A phenylalanine juts from a helix of the target, with leucines and acidic side chains close by. The target is a response regulatory domain-containing protein from Alphaproteobacteria, possibly just one domain of it, and the binder is a nanobody. Every structure and binding effect described here is computed, not measured.

Target sequence: MESIDLAQRRILVVEDEPLLAFDIIEQIEAHNGVALGPVTTLEAGLKALSEMHPDAAIINIHLGPKLVYELADRLLDQEVPFIFASSELRQDIPDRYNSVPLHAKPIDMVKAAAGLMKHGAAQAGE

Starting nanobody: QVQLQESGGGLVQAGGSLRLSCAASGNISSDTVMGWYRQAPGKEREFVAAIRGNRRKIYADSVKGRFTISRDNAKNTVYLQMNSLKPEDTAVYYCASPSIGYWGQGTQVTVSS

Co-folded model of the target and the binder:
């Protein structure tokens, strides 16, 4: 029996499709996490990152006419763990995100949880 | 292989009611998110309502207070009760489960004034 515990981590959800956002939020809450959002635009995502101080994020790559990459860069810079929830192929995503897990929609939170819980491992060699 | 089959559409006078059903064949978890979208002629498909299990529900603003989504896990069926129908509710209504990537074929709802 596969089970995960998000341990009250505050997880920012950036997804503009209502049914998919609802699914992600329900899975976060079902596994003892705290969902922040959903936010549906790049601008709202950037604001939420700066104001809510999330522990982790789940982000779609396409947000209407814009790509999420400015937010993704800030998450990397602030060392906030995150995953992409997207239909994009890995080869179509910039190489700077190679260490960021890519999950097809719809998300399986059991598989995605490791990417939302990472701390310190990427920094061990420094 | 999972299939979703909508039923319950039809012609109804404004102010009337209809109940749509979405029966799932195959193995679908009772905790899977299920929902309804609709598409009017010449318009983009729009979200209507979603449910997870028998508890958490969300609605588009345009249908809040008039539509109710529900689920019968024993029958593996999701319902959309549509009350106080308006001509602008005229559309093909689709059942969907985004967590498994399936869509039904749609059922026509026509609301006459």
């Amino acid at each position: 029996m596969e089970s995960i515990d998000l341990a009250q981590r505050r997880i920012l959800v950036v997804e503009d499709e209502p049914l998919l956002a609802f699914d992600i939020i329900e899975q976060i809450e079902a596994h003892n996490g705290v969902a922040l959002g959903p936010v549906t635009t790049l601008e709202a995502g950037l604001k939420a990152l700066s104001e809510m101080h999330p522990d982790a994020a789940i982000i779609n790559i396409h947000l209407g006419p814009k790509l999420v990459y400015e937010l993704a860069d800030r998450l990397l810079d602030q060392e906030v763990p995150f995953i992409f929830a997207s239909s994009e192929l890995r080869q179509d995503i910039p190489d700077r995100y190679n260490s960021v897990p890519l999950h097809a929609k719809p998300i399986d939170m059991v598989k995605a949880a490791a990417g939302l819980m990472k701390h310190g491992a990427a920094q061990a060699g420094e | 292989q999972v299939q979703l089959q909508e039923s319950g559409g039809g012609l109804v006078q404004a102010g009337g009611s209809l109940r749509l059903s979405c029966a799932a064949s195959g193995n679908i978890s009772s905790d899977t998110v299920m929902g309804w979208y609709r598409q009017a002629p010449g318009k983009e498909r729009e979200f209507v309502a979603a449910i997870r299990g028998n508890r958490r529900k969300i609605y588009a603003d345009s249908v809040k207070g008039r539509f109710t989504i529900s689920r019968d896990n024993a029958k593996n069926t999701v319902y959309l009760q549509m009350n106080s129908l308006k001509p602008e509710d005229t559309a093909v209504y689709y059942c969907a489960s985004p967590s498994i990537g399936y869509w039904g074929q749609g059922t026509q709802v026509t609301v006459s004034s």

Numbering runs sequentially along each chain and follows no antibody scheme. The target's Phe22 is surrounded by the binder's Val33 in CDR1 and Ala50, Arg52, Arg56 and Ile58 in CDR2. Arg56 also forms salt bridges with the target's Glu26 and Glu29. From the framework, Tyr37 meets the target's Glu17 and Leu19, and Phe47 meets its Pro18. In CDR3, Pro98 rests on the target's Leu19 and Leu20, and Ser99 on its Pro106.

Every swap is made in the binder, on the best design so far.

## Position 31

Consider Asp31Asn. Relative to the starting design, predicted affinity is about unchanged. Neither side chain holds a steady contact with the target, so removing this CDR1 charge probably matters little. The binder's Arg52 gains a salt bridge to the target's Glu26, without evident benefit. The starting design stays.

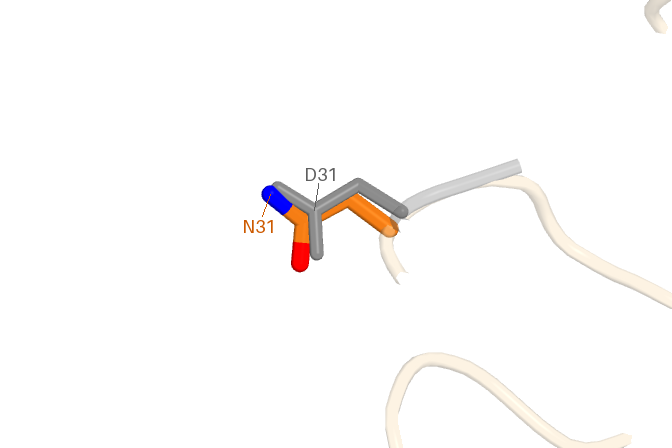
Asp31Asn, with the old side chain gray and the new one orange; target residues, blue in these close-ups, are too distant to be drawn here. Here and below, any dashes link polar atoms that lie close in one sampled model; some don't hold up in repeat predictions, and the text doesn't count them.

## Positions 52 and 55

The predicted effect of Arg52Glu/Arg55Tyr on binding is strongly detrimental. In CDR2, Arg52 lies against the target's Phe22 and Glu26 and hydrogen-bonds to the Glu26 backbone, while Arg55 has no steady contact. The variant cannot be placed reliably and is dropped. Repulsion between the new glutamate and the acidic helix is a plausible cause, though neither swap is tested alone.

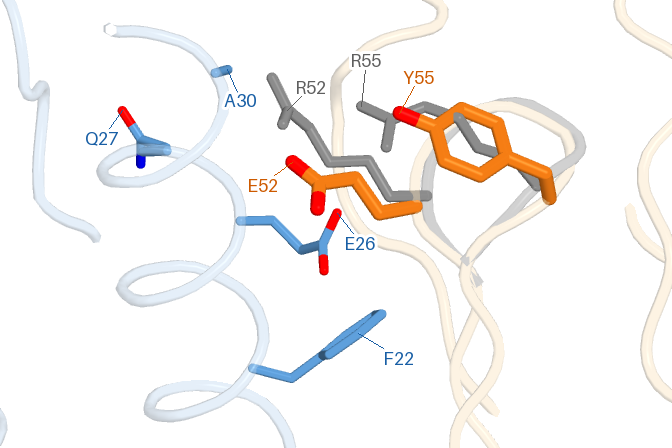
Arg52Glu/Arg55Tyr laid onto the earlier pose, with the target's Phe22, Glu26, Gln27 and Ala30.

## Position 58

The model says Ile58Thr leaves the interface about as strong as before. Threonine, also branched but smaller and more polar, keeps the contact with the target's Phe22. This position apparently does not need a fully hydrophobic side chain. With nothing gained, isoleucine stays.

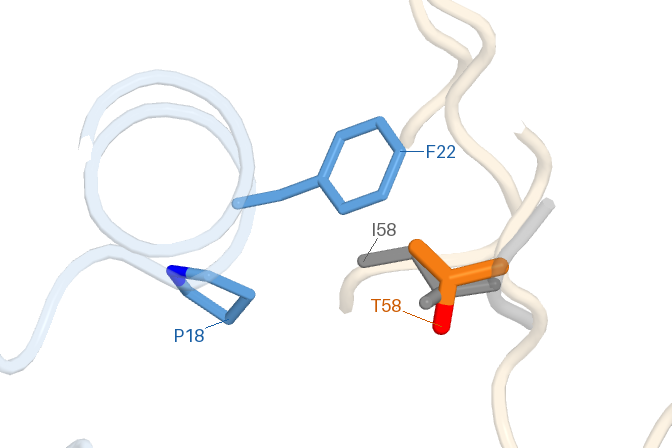
Ile58Thr, with the target's Pro18 and Phe22.

## Positions 33 and 56

The Val33Asn/Arg56Trp variant is expected to bind far worse. No dependable pose emerges, so we can reason only from the old contacts. Asparagine puts a polar amide where valine meets the target's Leu19, Phe22 and Asp23. Tryptophan puts a bulky, uncharged ring where arginine pairs with its Glu26 and Glu29. Either could be responsible, and neither is kept.

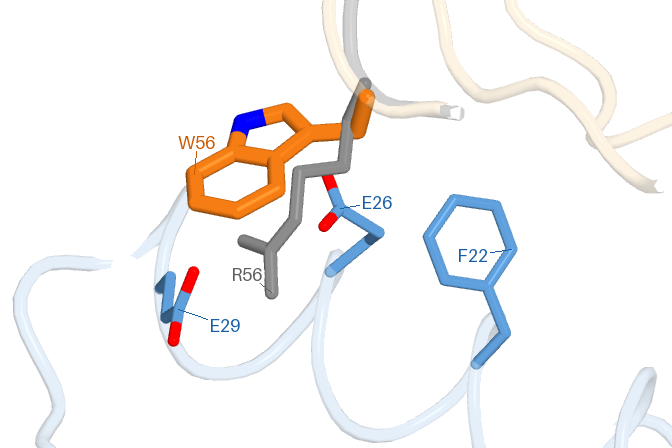
Arg56Trp laid onto the earlier pose, with the target's Phe22, Glu26 and Glu29.

## Position 33

Consider Val33Thr. Relative to the best design so far, predicted affinity rises. Threonine keeps valine's contacts with the target's Leu19, Phe22 and Asp23, and adds a hydrogen bond to Asp23. It has nearly valine's shape, with a hydroxyl in place of one methyl, which probably suits a spot where a nonpolar surface borders a carboxylate. The swap is carried forward.

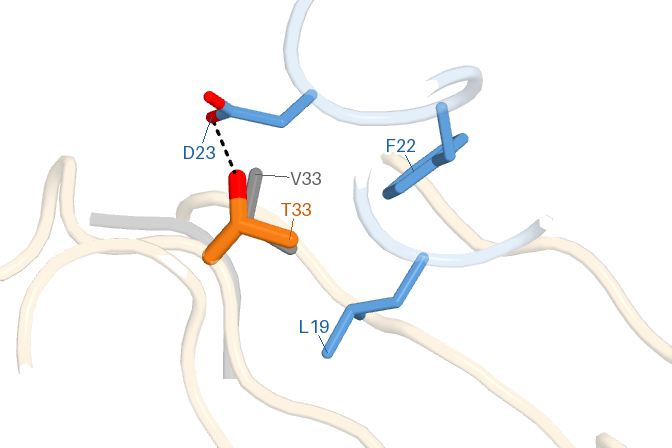
Val33Thr, with the target's Leu19, Phe22 and Asp23.

## Positions 56 and 58

The computed effect of Arg56Lys/Ile58Arg on binding is favorable. Lys56 still lies along the target's Glu26 but lacks arginine's salt bridges to Glu26 and Glu29, and Arg58 takes over the contact with Phe22. These contacts do not explain the gain. The extra positive charge may suit the acidic surface, but neither swap can be credited separately. Both are kept.

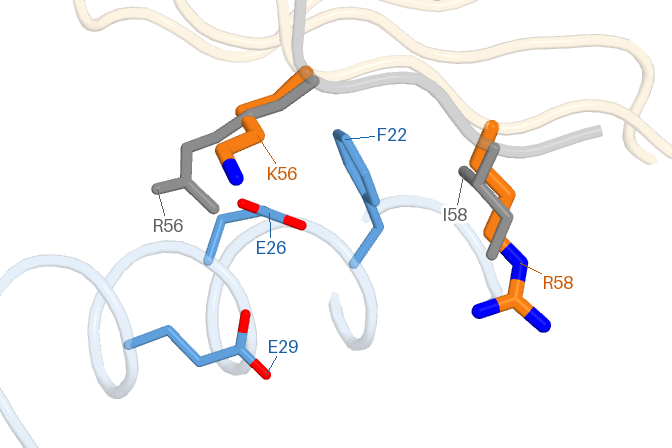
Arg56Lys/Ile58Arg, with the target's Phe22, Glu26 and Glu29.

## Position 33 again

The model says Thr33His greatly weakens the interface. Histidine still reaches the target's Leu19, Phe22 and Asp23, but its hydrogen bond goes to Glu26 instead of Asp23. The binder's Arg52, which by now forms a salt bridge with Asp23, switches that bridge to Glu26 and loses its close fit against Phe22 and Glu26. The larger ring seems to crowd its neighbor, and new contacts from the binder's Phe47 and Ala50 to Leu19 do not compensate. Threonine stays.

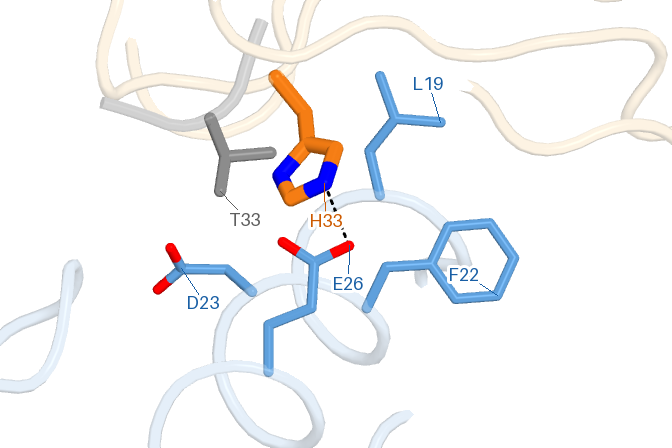
Thr33His, with the target's Leu19, Phe22, Asp23 and Glu26.

## Positions 51 and 56

The Ile51Tyr/Lys56Thr variant is predicted to bind far worse, and its placement is uncertain. Ile51 only grazes the target's Phe22. This position usually faces into the nanobody, so tyrosine may distort CDR2. Threonine, meanwhile, removes a long, positive side chain from beside the target's Glu26. The causes cannot be separated, and both swaps are dropped.

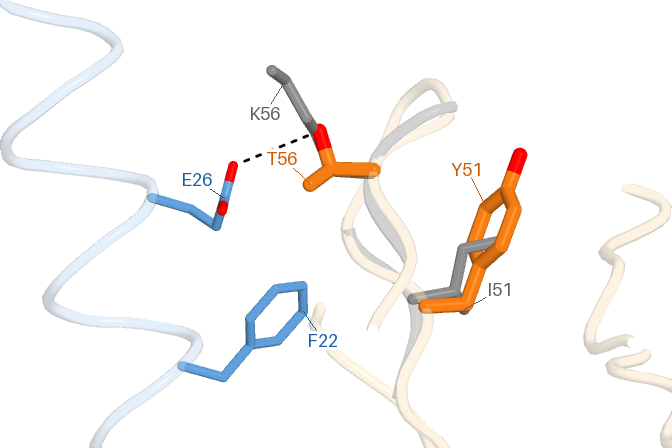
Ile51Tyr/Lys56Thr, with the target's Phe22 and Glu26.

## Position 57

Consider Lys57Thr. Modelled affinity is neither appreciably raised nor lowered. Both residues merely brush the target's Phe22, which suggests that not every positive charge in CDR2 contributes. Lysine stays.

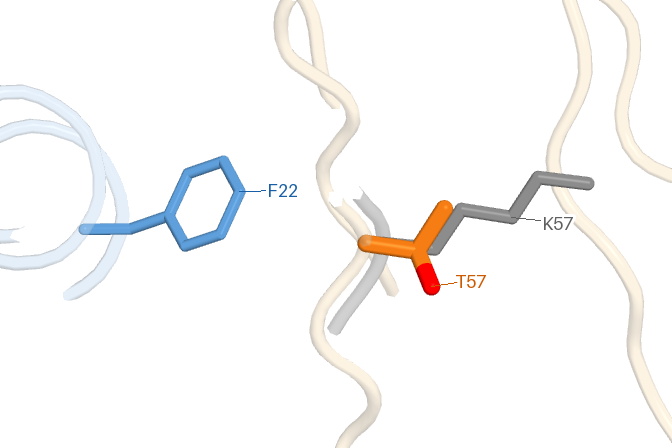
Lys57Thr, with the target's Phe22.

## Position 35

The predicted effect of Gly35Arg on binding is severely detrimental. Gly35, at the end of CDR1, sits just within reach of the target's Leu19, and with arginine there no trustworthy pose is found. Having no side chain, glycine probably leaves room for the leucine that a long, charged residue would take away. Glycine is retained.

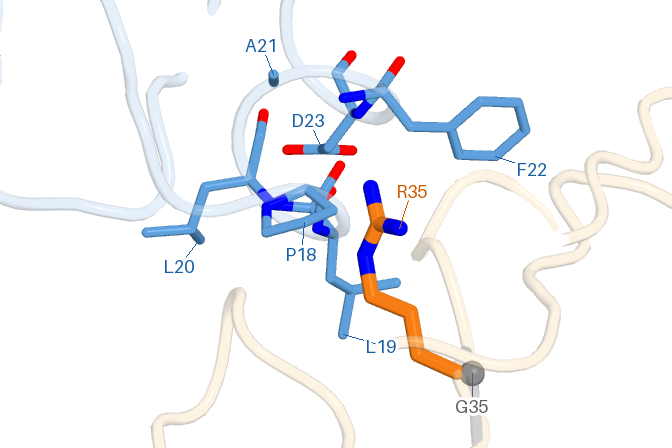
Gly35Arg laid onto the earlier pose, with the target's stretch from Pro18 to Asp23.

## Positions 33 and 96

The model says Thr33His/Ala96Val weakens the interface sharply. The binder adopts a different pose, with His33 against the target's Phe22 and Glu26, hydrogen-bonded to the latter and away from Leu19 and Asp23. In CDR3, Ala96 skims Leu19, and Val96 skims Pro18 and Phe22 as well. Histidine alone is already predicted to be very costly, so we learn only that valine does not rescue it. Neither is kept.

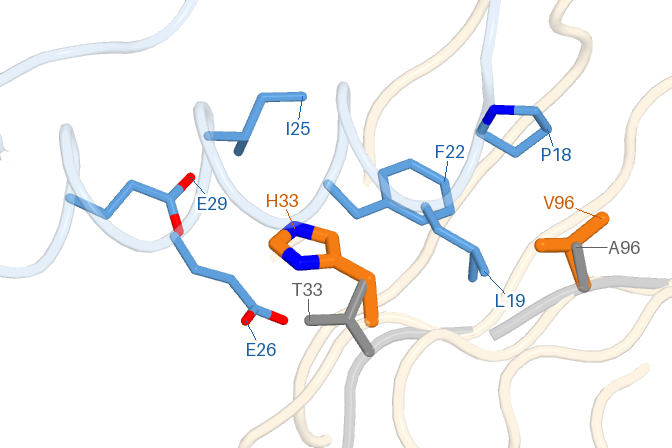
Thr33His/Ala96Val, with the old binder laid onto the new pose and the target's Pro18, Leu19, Phe22 and Glu26.

## Positions 52 and 99

The Arg52Thr/Ser99Ala variant is expected to bind much worse. Thr52 still touches the target's Phe22 and Glu26, but the contact with Gln27 and the salt bridge to Asp23 are gone, and the binder's Thr33 loses Phe22. Position 99 keeps its faint contact with the target's Pro106. Losing arginine's reach and charge is thus the likelier cause, though it is not isolated. The variant is dropped.

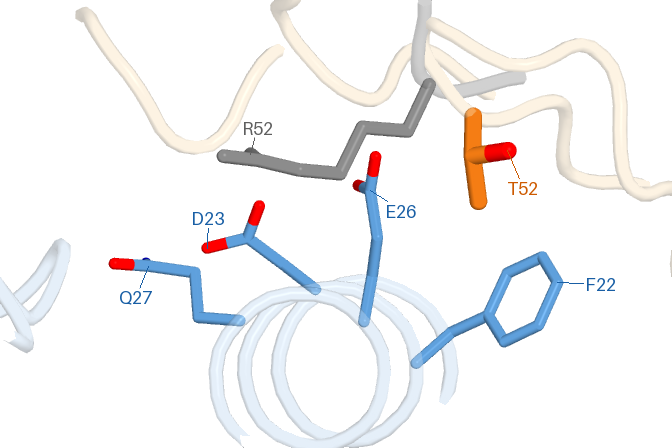
Arg52Thr, with the target's Phe22, Asp23, Glu26 and Gln27.

## Positions 57 and 58

Consider Lys57Thr/Arg58Lys. Predicted affinity stays about level with the best design so far. Thr57 remains marginal to the target's Phe22, and Lys58 lies against the ring as arginine does. Both long, positive side chains seem to serve at position 58. Neither swap is adopted.

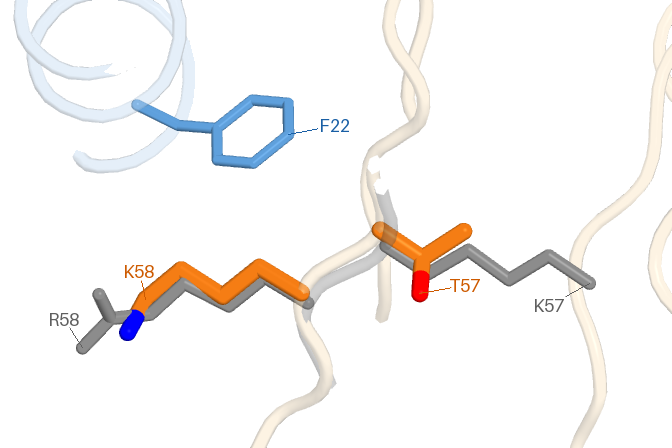
Lys57Thr/Arg58Lys, with the target's Phe22.

## Positions 35 and 96

The computed effect of Gly35Ser/Ala96Leu on binding is strongly unfavorable, and no reliable pose results. Both original residues are tiny and lightly touch the target's Leu19. Enlarging them together may fill the space that the leucine occupies, though we cannot say whether serine alone would fit. Both swaps are discarded.

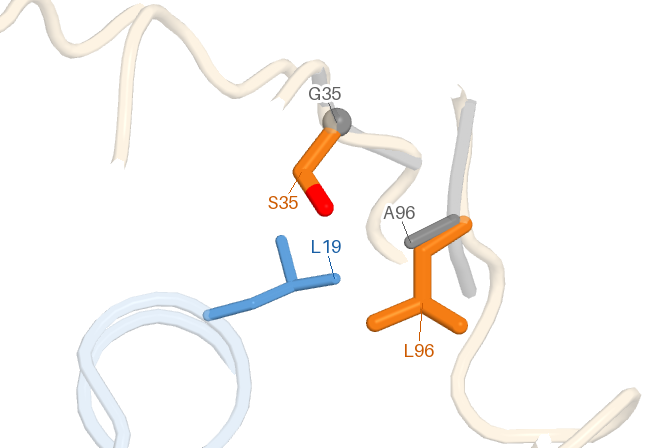
Gly35Ser/Ala96Leu laid onto the earlier pose, with the target's Leu19.

## Positions 33 and 99

The model says Thr33Asp/Ser99Asn weakens the interface greatly, and it cannot settle on a pose. Aspartate replaces a hydrogen-bond donor to the target's Asp23 with a like charge, so repulsion is a reasonable inference. Ser99 is only just in contact with the target's Pro106, and asparagine's share of the loss is unknown. Neither is kept.

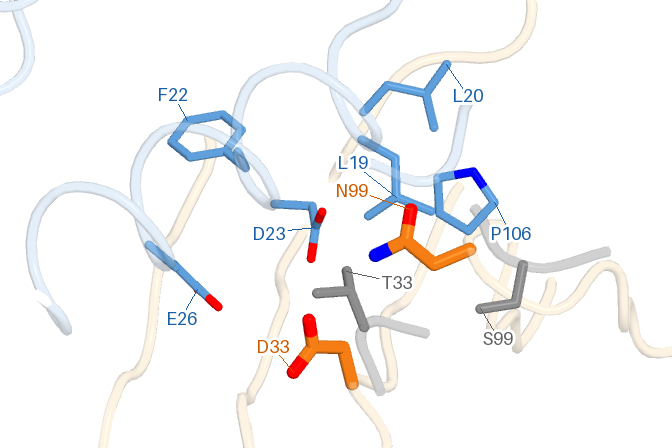
Thr33Asp/Ser99Asn, with the target's Leu19, Phe22, Asp23 and Pro106.

## Positions 98 and 101

The Pro98Val/Gly101Ser variant is predicted to bind better. Valine meets the same target residues as proline does in the best design so far: Leu19, Leu20, Asp23 and Pro106. Position 101 has no steady contact before or after, so the contacts leave the gain unexplained. Valine may fit the leucines more snugly, or the two swaps may reshape CDR3, since proline and glycine both strongly affect backbone geometry. The pair is carried forward.

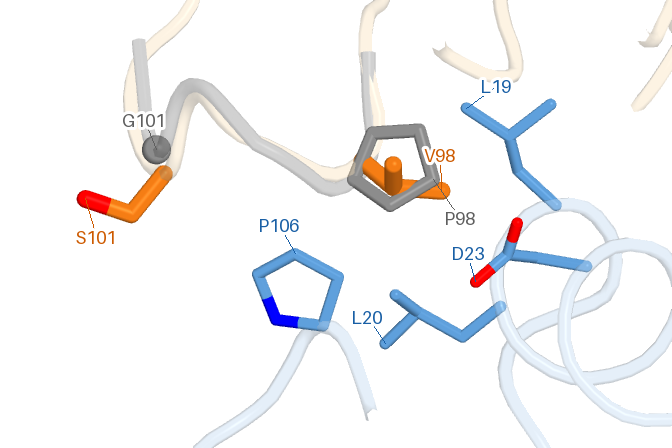
Pro98Val/Gly101Ser, with the target's Leu19, Leu20, Asp23 and Pro106.

## Positions 33 and 52

Consider Thr33Trp/Arg52Asn. Predicted affinity falls steeply. Trp33 touches the target's Phe22 and Asp23 but loses Leu19 and the hydrogen bond. Asn52 offers just a hydrogen bond to Glu26 in place of arginine's broad contact and salt bridge. The framework contacts shift too: the binder's Tyr37 trades its fit against Glu17 for Pro18, and its Phe47 reaches Phe22. Bulk at 33 and lost reach at 52 may both contribute, and the variant is dropped.

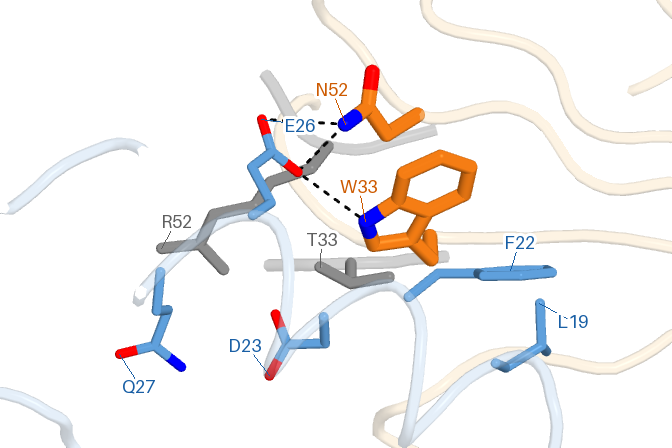
Thr33Trp/Arg52Asn, with the target's Leu19, Phe22, Asp23, Glu26 and Gln27.

## The resulting design

The best design overall carries Val33Thr/Arg56Lys/Ile58Arg/Pro98Val/Gly101Ser. It is predicted to bind far better than the start, with a confidently modelled interface.

Final sequence: QVQLQESGGGLVQAGGSLRLSCAASGNISSDTTMGWYRQAPGKEREFVAAIRGNRKKRYADSVKGRFTISRDNAKNTVYLQMNSLKPEDTAVYYCASVSISYWGQGTQVTVSS

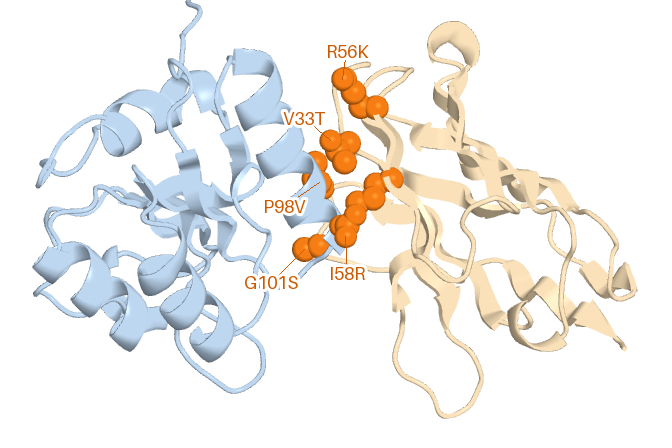
The final complex, with the target pale blue, the binder pale orange and the side chains that differ from the start as orange spheres.

## What the target wants

The predictions favor a binder that encloses the target's Leu19 and Phe22 while offering polar partners to Asp23 and Glu26. At binder position 33 they favor compact threonine, which meets both nonpolar residues and hydrogen-bonds to Asp23. At 52 they favor arginine, long enough to lie along the helix and pair with Asp23, although it is only ever replaced alongside another swap.

Lysine at 56 does well together with arginine or lysine at 58, as does valine at 98, against the target's leucines, together with serine at 101. The binder's Tyr37, Phe47 and Ala50 complete the interface, with Tyr37 hydrogen-bonding to the target's Glu17 and Leu19 backbone, but none of them is varied. Positions 31 and 57 tolerate the swaps tried.

The predictions argue against large rings at 33 and arginine at 35. Less directly, because the evidence comes from paired swaps, they discourage acidic residues at 33 or 52, short side chains at 52, bulk at 51 or 96, and loss of the positive charge at 56.